Substitutions in a nanobody against a Bacteroidota sorting domain protein

The target was a secretion system C-terminal sorting domain-containing protein from unclassified Bacteroidota, or possibly one domain of it. Its site spanned several strands and a loop, mixing hydrophobic side chains with lysines. All structures and effects here came from computer prediction, and none was confirmed by experiment.

Target sequence: MKYKGNILVRQKLIALDVFPNPATTQVSFVLPEHQANTGHQALLRIFDLSGKQMAQIQVRDGKAVWNCGTIKPGLYVYSTALNGQKITGKIVVKQ

Starting nanobody: QVQLVESGGGLVQPGRSLRLSCAASGYDISDSLMAWYRQAPGKQRELVASITSDGDTYYADSVKGRFTISRDNGKNTVYLQMNSLKPEDTAVYYCNVDFGDYWGQGTQVTVSS

In silico complex, binder last:
């Protein structure tokens, strides 16, 4: 845990591997095996920058796949909560 | 506990400027997308602007060229600079994190002669 100003915040403890990025047909979201907790499930959401939800995907056994082959090329953001820590990032979709 | 506190609203004449602030607490916004929404009476809440952690921005067509979203991660704060304000910009303005479920109470902006 660390402070930012007078705010207590949790440090990011989870490495999520997101590939390929840029993507053309699909994106894999993978925790390293030593960080993938057995039986834990999480929900991963993907949005464009205008706030439209593009997908909602269950993370199972530390893995999720987003099929983006029909998705308009552009910049997207993902968000999920794993082991109580929020994990977010960007995805570039190309043709 | 995530808290988002909007400030900087007020009553202004058309053509004037306001700068809104959203201070976050209980959450480090550095890696998050931040967004401003607005809701006028009788209308649906609409996205005004968003900014990614890397500074990529989006603006609704109605505000492009007049509004600028920015962030200061060191202060855990996001801003909306609103120039050339119009009566149509009258609304309660809310900030939001990652298009999620947390909302502040909002700040009223009224643009009237």
């Amino acid at each position: 845990m660390k402070y930012k100003g007078n705010i207590l915040v949790r440090q990011k403890l989870i490495a999520l591997d997101v590939f390929p990025n840029p993507a053309t047909t699909q994106v894999s979201f993978v925790l390293p095996e030593h960080q993938a907790n057995t039986g834990h499930q999480a929900l991963l959401r993907i949005f464009d920058l205008s706030g439209k939800q593009m997908a909602q995907i269950q993370v199972r056994d530390g893995k999720a796949v987003w099929n983006c082959g029909t998705i308009k090329p552009g910049l997207y953001v993902y968000s999920t909560a794993l082991n109580g820590q929020k994990i977010t990032g960007k995805i570039v979709v190309k043709q | 506990q995530v808290q988002l506190v909007e400030s900087g609203g007020g009553l202004v004449q058309p053509g004037r400027s306001l700068r809104l602030s959203c201070a976050a607490s209980g959450y480090d916004i550095s890696d998050s997308l931040m967004a401003w929404y607005r809701q006028a009476p009788g209308k649906q809440r609409e996205l005004v602007a968003s900014i990614t952690s890397d500074g990529d921005t989006y603006y609704a067509d109605s505000v492009k060229g007049r509004f600028t979203i920015s962030r200061d991660n060191g202060k855990n704060t996001v801003y909306l600079q609103m120039n050339s304000l119009k009566p149509e910009d009258t609304a309660v303005y809310y900030c939001n994190v990652d298009f999620g479920d947390y909302w502040g109470q909002g700040t009223q902006v009224t643009v009237s002669s």

Numbering runs sequentially along each chain, without an antibody scheme. The target offered F47, D48, L75, V77, K86, T88, G89 and K90 in strands, and L49, S50 and G51 in the loop.

In the starting model, the binder's CDR1 reached target K4, K12, V77, K86 and T88. CDR2 lay against target L49 and S50 and formed salt bridges to target K90, while CDR3 covered target F47 and paired with target K86. Every substitution below was in the binder, and each variant was built on and compared with the parent, meaning the best design up to then.

1. Y27→D + D31→Y + Y58→I was predicted to weaken binding greatly. In the parent, Y27 had rested on target K86, D31 had formed a salt bridge with target K12 and a backbone hydrogen bond to T88, and Y58 had covered target L49 and S50. Two rings and a charge pair were removed together, and the variant had no reliable pose to show which mattered.

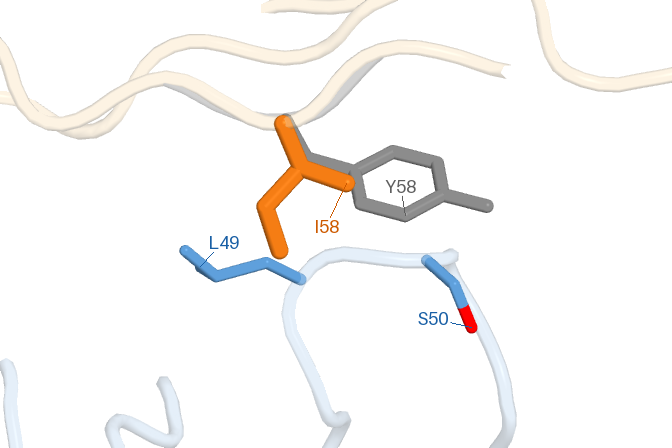
Binder Y58→I near target L49 and S50, with the old side chain gray, the new one orange and target residues blue. These views use one predicted model apiece and draw its polar contacts as dashes; the text follows the consensus of the predictions, so the two can differ.

2. With I29→L + S32→L + Y58→F, computed binding went up. In CDR1, L32 packed against target T88, which serine had only grazed, while position 29 made no lasting contact either way. F58 kept tyrosine's contacts with target L49 and S50, suggesting the hydroxyl was dispensable. Binder D98 gained a hydrogen bond to target S79 and binder D101 a salt bridge to target K86, though D31 lost its bond to target T88 and L33 its packing on target V77. No single substitution could be credited, and all three passed into the new parent.

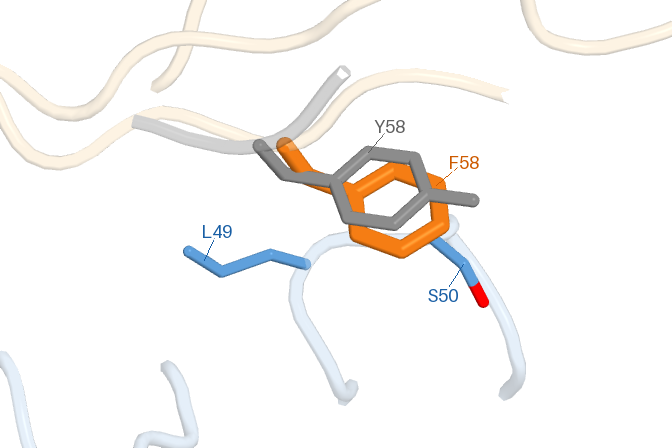
Binder Y58→F beside target L49 and S50.

3. D54→T + D56→Y + F58→M sent computed binding sharply down. Both CDR2 aspartates had formed salt bridges with target K90, and F58 had covered the target loop. The model could not place the variant with confidence, plausibly because neutral replacements left that lysine without its partners.

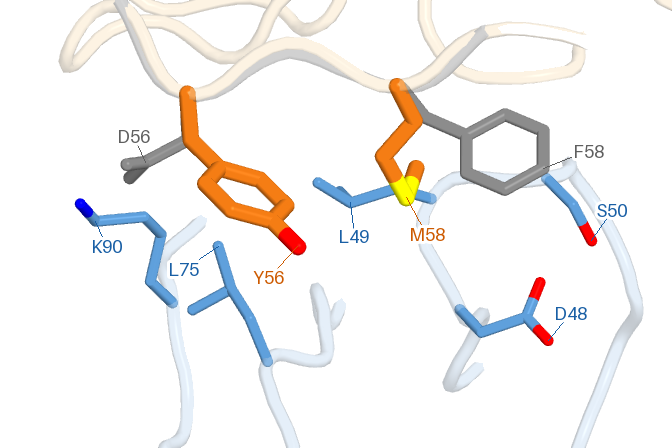
Binder D56→Y + F58→M with target L49, S50, L75 and K90.

4. F58→Y + D101→G + Y102→F was predicted to weaken binding severely, and no dependable pose emerged. Tyrosine at 58 had worked in the starting design, and Y102 only brushed target K86. Suspicion therefore fell on glycine, which removed the salt bridges from CDR3's D101 to target R45 and K86 and may have loosened the loop.

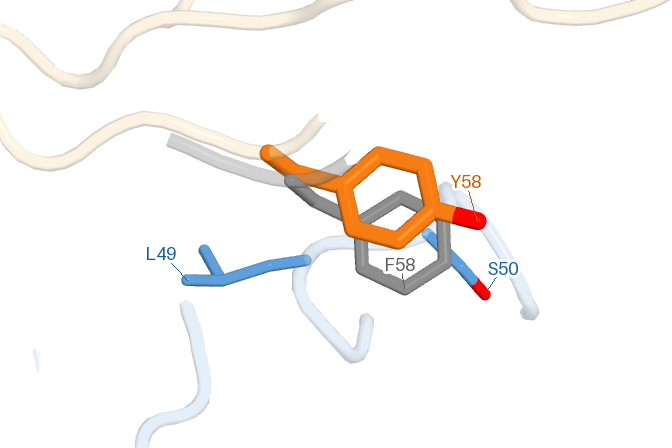
Binder F58→Y next to target L49 and S50.

5. Computed binding dropped steeply with D28→E + D56→V. D28 had only skimmed target I7, L8 and V9, whereas D56 had packed against target L75 and paired with K90. Valine can supply packing but no charge, so it seemed the likelier cause, although the pose was too uncertain to check.

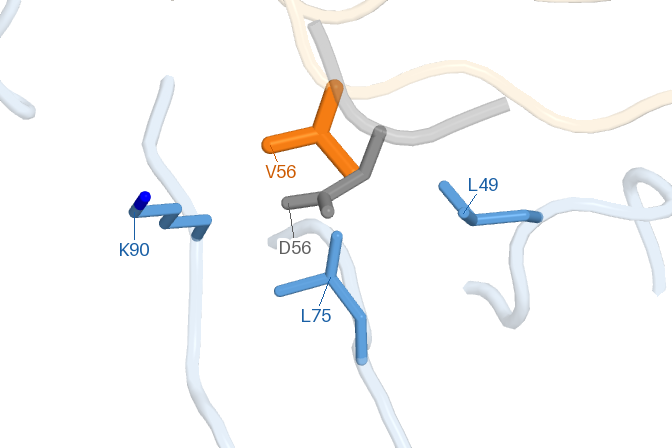
Binder D56→V near target L49, L75 and K90.

6. L33→W + T52→I was predicted to strengthen binding. L33 in CDR1 had made only glancing contact with target L49 and V77. Tryptophan hydrogen-bonded to the backbone of target L49 and packed against G51, where the absence of a side chain probably left room for a broad ring. I52 in CDR2 kept threonine's contacts with target L49 and K90. The new contacts pointed to W33, without isolating it, and both substitutions were carried forward.

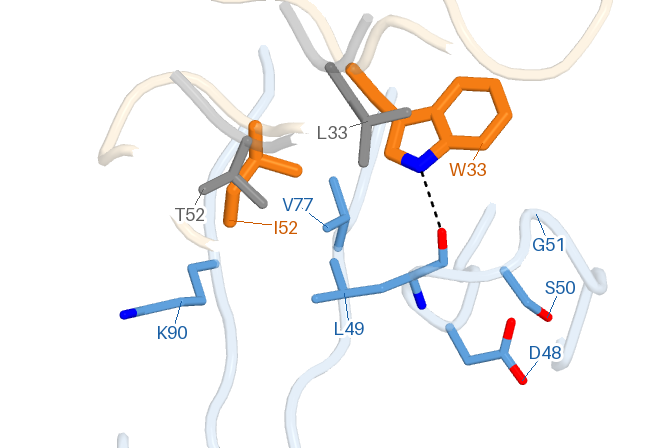
Binder L33→W + T52→I among target L49, G51, V77 and K90.

7. For S50→T + F58→M + F99→N, computed binding fell a long way and the placement became unreliable. Binder S50 had hydrogen-bonded to the backbone of target L49, F58 had covered that loop, and F99 in CDR3 had sat on target F47, G51 and V77. A small polar asparagine was probably a poor match for that hydrophobic patch.

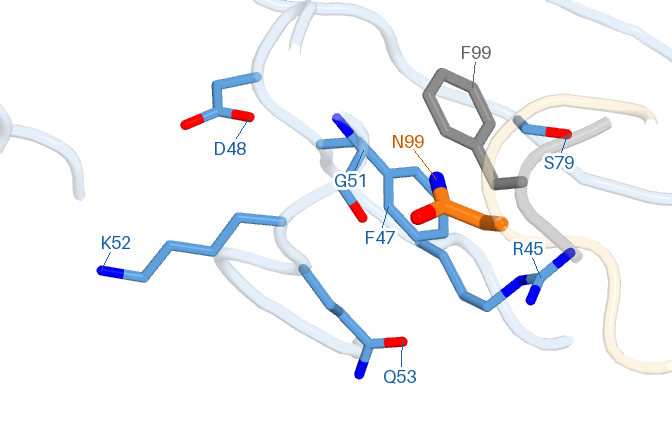
Binder F99→N near target F47, D48 and G51.

8. L32→S + W33→F + F58→S brought a large fall in computed binding, with no trustworthy pose. Phenylalanine lacks the ring NH that presumably let W33 bond to the backbone of target L49. Serine at 58 also offered little to cover the target loop, while L32 had only lightly touched target K86 and T88.

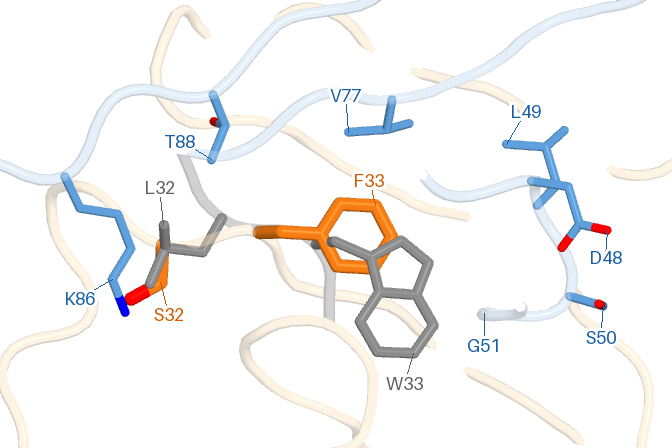
Binder L32→S + W33→F with target L49, G51, K86 and T88.

9. Y27→W + D54→M + F99→L was predicted to make binding much weaker. Y27 had been marginal, just reaching target K86. Methionine, however, could not replace D54's salt bridge to target K90, and leaucine-sized packing may have been too little for target F47, G51 and V77. Without a credible pose, these remained guesses.

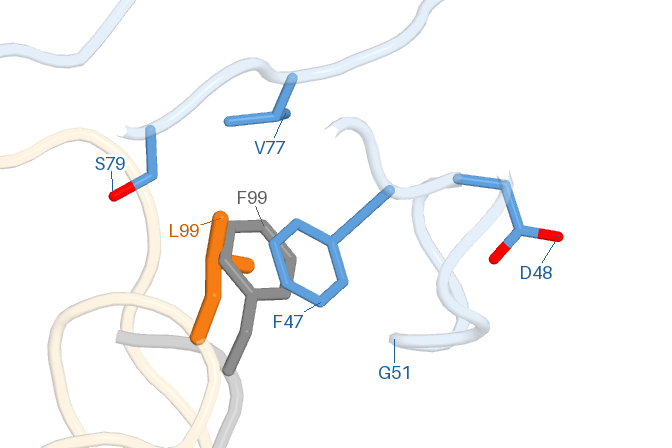
Binder F99→L facing target F47, G51 and V77.

10. Computed binding went down with L32→I + D56→P + D101→E. P56 still packed against target L75 but lost the salt bridge to K90. E101 kept its charge yet no longer bridged target R45 and K86, hinting that length mattered too, and I32 merely grazed target T88. New packing of W33 on target L49 and I52 on target V77 evidently did not compensate.

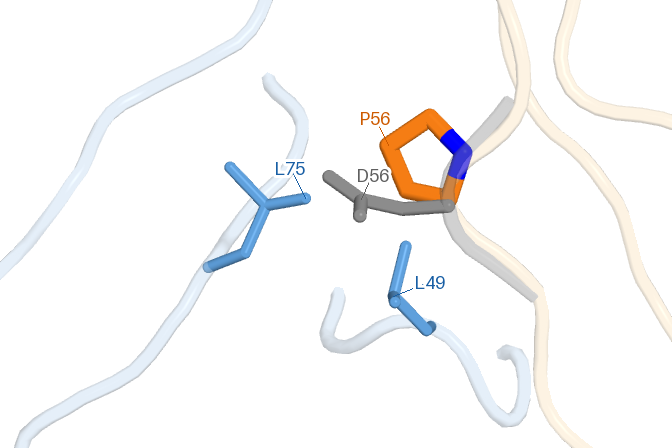
Binder D56→P beside target L49 and L75.

11. W33→Y + M34→T + I52→T was predicted to weaken binding. Y33 hydrogen-bonded to the backbone of target L49 and G51 and packed against L49 instead of G51. T52 kept target L49 but lost K90, and position 34 had no lasting contact before or after. Binder D31 regained its backbone bond to target T88, while D101 lost its salt bridge to target K86. The extra hydrogen bonds were apparently not enough.

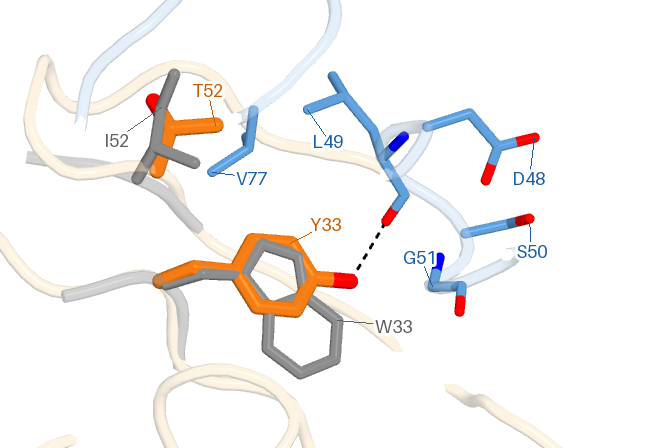
Binder W33→Y + I52→T with target L49, G51 and V77.

12. I52→Q + T57→V drove computed binding far down, leaving the pose unresolved. I52 had lain against target L49 and K90, whereas T57 scarcely reached L49. Long, polar glutamine may have fitted badly where compact, branched threonine and isoleucine had both served.

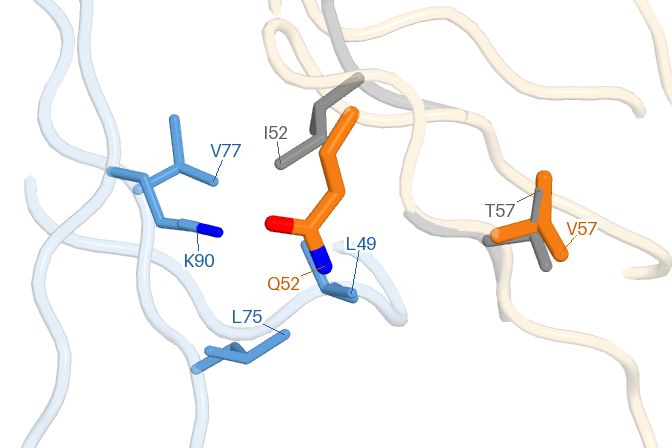
Binder I52→Q + T57→V near target L49, L75, V77 and K90.

13. With W33→F + I52→T + F58→A, binding was predicted to weaken drastically, and the model found no convincing placement. Threonine at 52 had been tolerated before. More likely culprits were the loss of W33's hydrogen bond to target L49 and of F58's ring over target L49 and S50, both grips on the same loop.

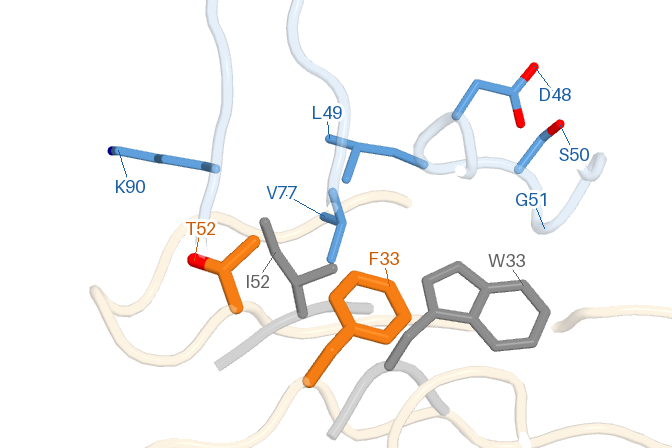
Binder W33→F + I52→T around target L49, G51 and K90.

14. D31→T + W33→Y + F58→Y lowered computed binding greatly. The pose shifted, and T31 lost aspartate's faint contact with target T88. Yet Y33 still bonded to the backbone of target L49, packing there instead of on G51, and Y58 still covered target L49 and S50. These contacts did not explain so large a drop.

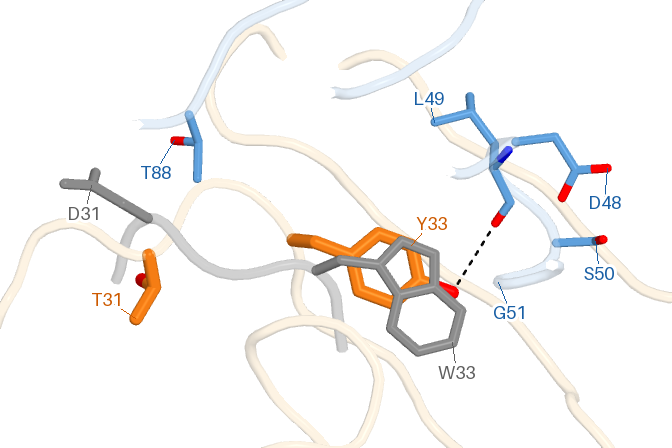
Binder D31→T + W33→Y with target L49, G51 and T88.

15. L32→G + Y102→W was predicted to weaken binding heavily. Both old side chains had only brushed the target; afterwards G32 just reached target T88 and W102 made no stable contact. The binder shifted, losing W33's packing on target G51 and the salt bridges from D56 to target K90 and D101 to target K86. Peripheral residues may thus have helped position the central ones.

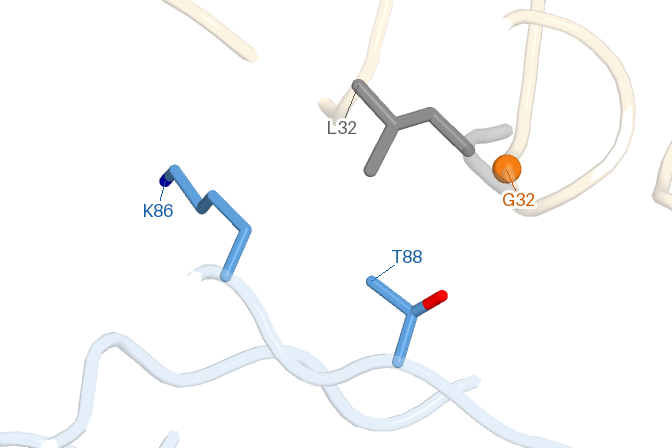
Binder L32→G near target K86 and T88.

16. Computed binding plunged with D31→N + S50→Y + D98→R, and no pose could be trusted. D98 in CDR3 had bonded to target S79 and paired with K86, which arginine would be expected to repel. Bulky tyrosine may also have crowded the spot where binder S50 bonded to target L49. D31 had hardly touched target T88.

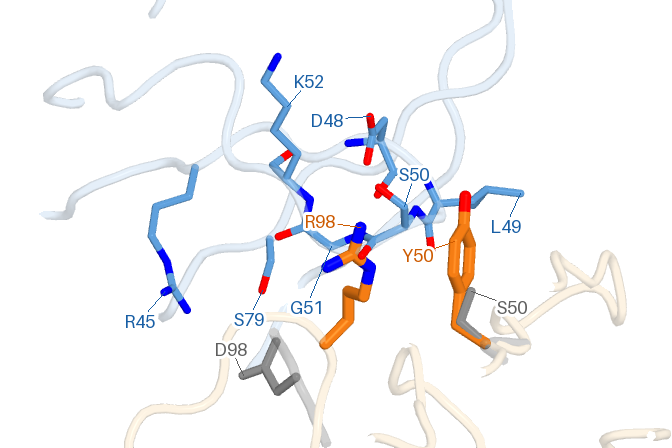
Binder S50→Y + D98→R with target R45, L49 and S79.

17. Y27→S + D56→Y + F99→Y was predicted to weaken binding by a wide margin. Y99 kept the packing on target F47, G51 and V77 and added a hydrogen bond to the backbone of D48, while I52 gained target V77. S27 lost a faint contact with target K86. Y56 lay against target L75 and K90 but could form no salt bridge, again suggesting that packing could not replace this charge.

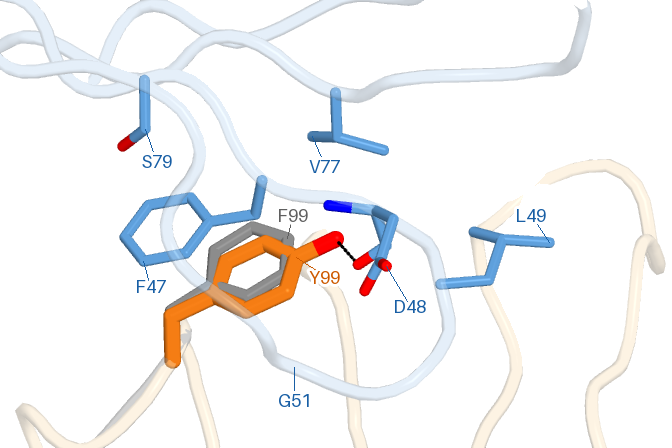
Binder F99→Y against target F47, D48, G51 and V77.

18. With S30→Y + D31→I + I52→T, computed binding went up. The substituted residues did little directly: Y30 grazed target K86 where serine had made no lasting contact, I31 lost aspartate's slight touch on target T88, and T52 only skimmed target L49, giving up isoleucine's packing on L49 and K90. However, the pose shifted, and binder L32 newly packed against target V77, G89 and K90. That probably outweighed the loss of D101's salt bridge to target K86. All three substitutions were kept.

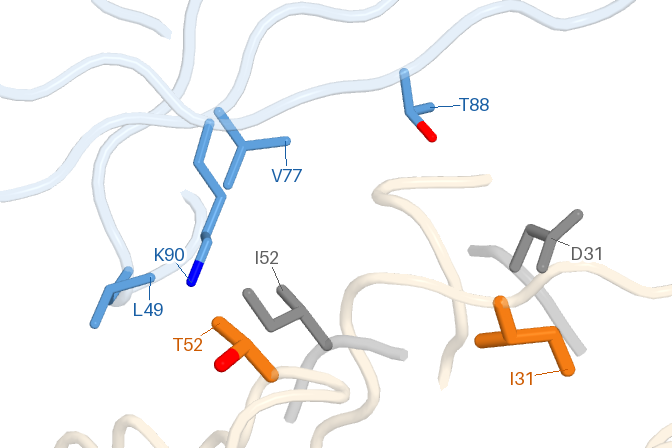
Binder D31→I + I52→T with target L49, V77, T88 and K90.

Variant 18 was the best design overall, with a confidently modelled interface and much stronger predicted binding than the start. It carried I29→L + S30→Y + D31→I + S32→L + L33→W + Y58→F, with position 52 back to threonine.

Final nanobody: QVQLVESGGGLVQPGRSLRLSCAASGYDLYILWMAWYRQAPGKQRELVASITSDGDTFYADSVKGRFTISRDNGKNTVYLQMNSLKPEDTAVYYCNVDFGDYWGQGTQVTVSS

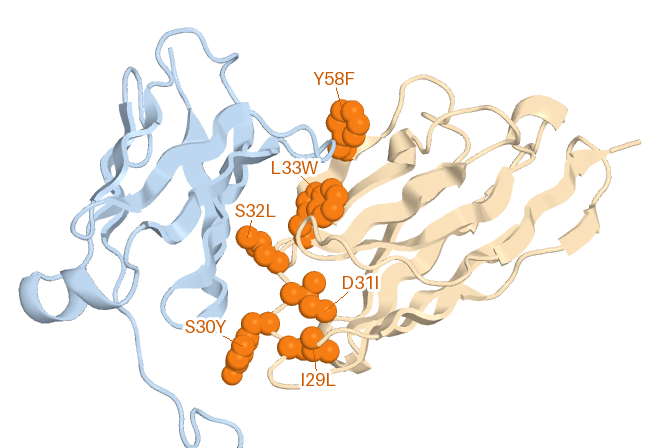
The final complex, with the target pale blue, the binder pale orange and side chains that differ from the start as orange spheres.

The predictions favored a binder that enclosed the target's L49–G51 loop. Binder W33 and a small S50 hydrogen-bonded to the backbone of target L49, F58 covered target L49 and S50, and framework L47 touched target S50. Nearby, they favored hydrophobic side chains: F99 on target F47, G51 and V77, and L32 across target V77 and T88 to K90. The target's lysines called for acidic partners, with binder D54 and D56 at K90 and D98 at K86.

The predictions argued against neutralizing or reversing those aspartates, dropping the rings at 58 and 99, or replacing W33 with a smaller aromatic, even when new hydrogen bonds appeared. Because substitutions always came in groups, each of these preferences remained an inference.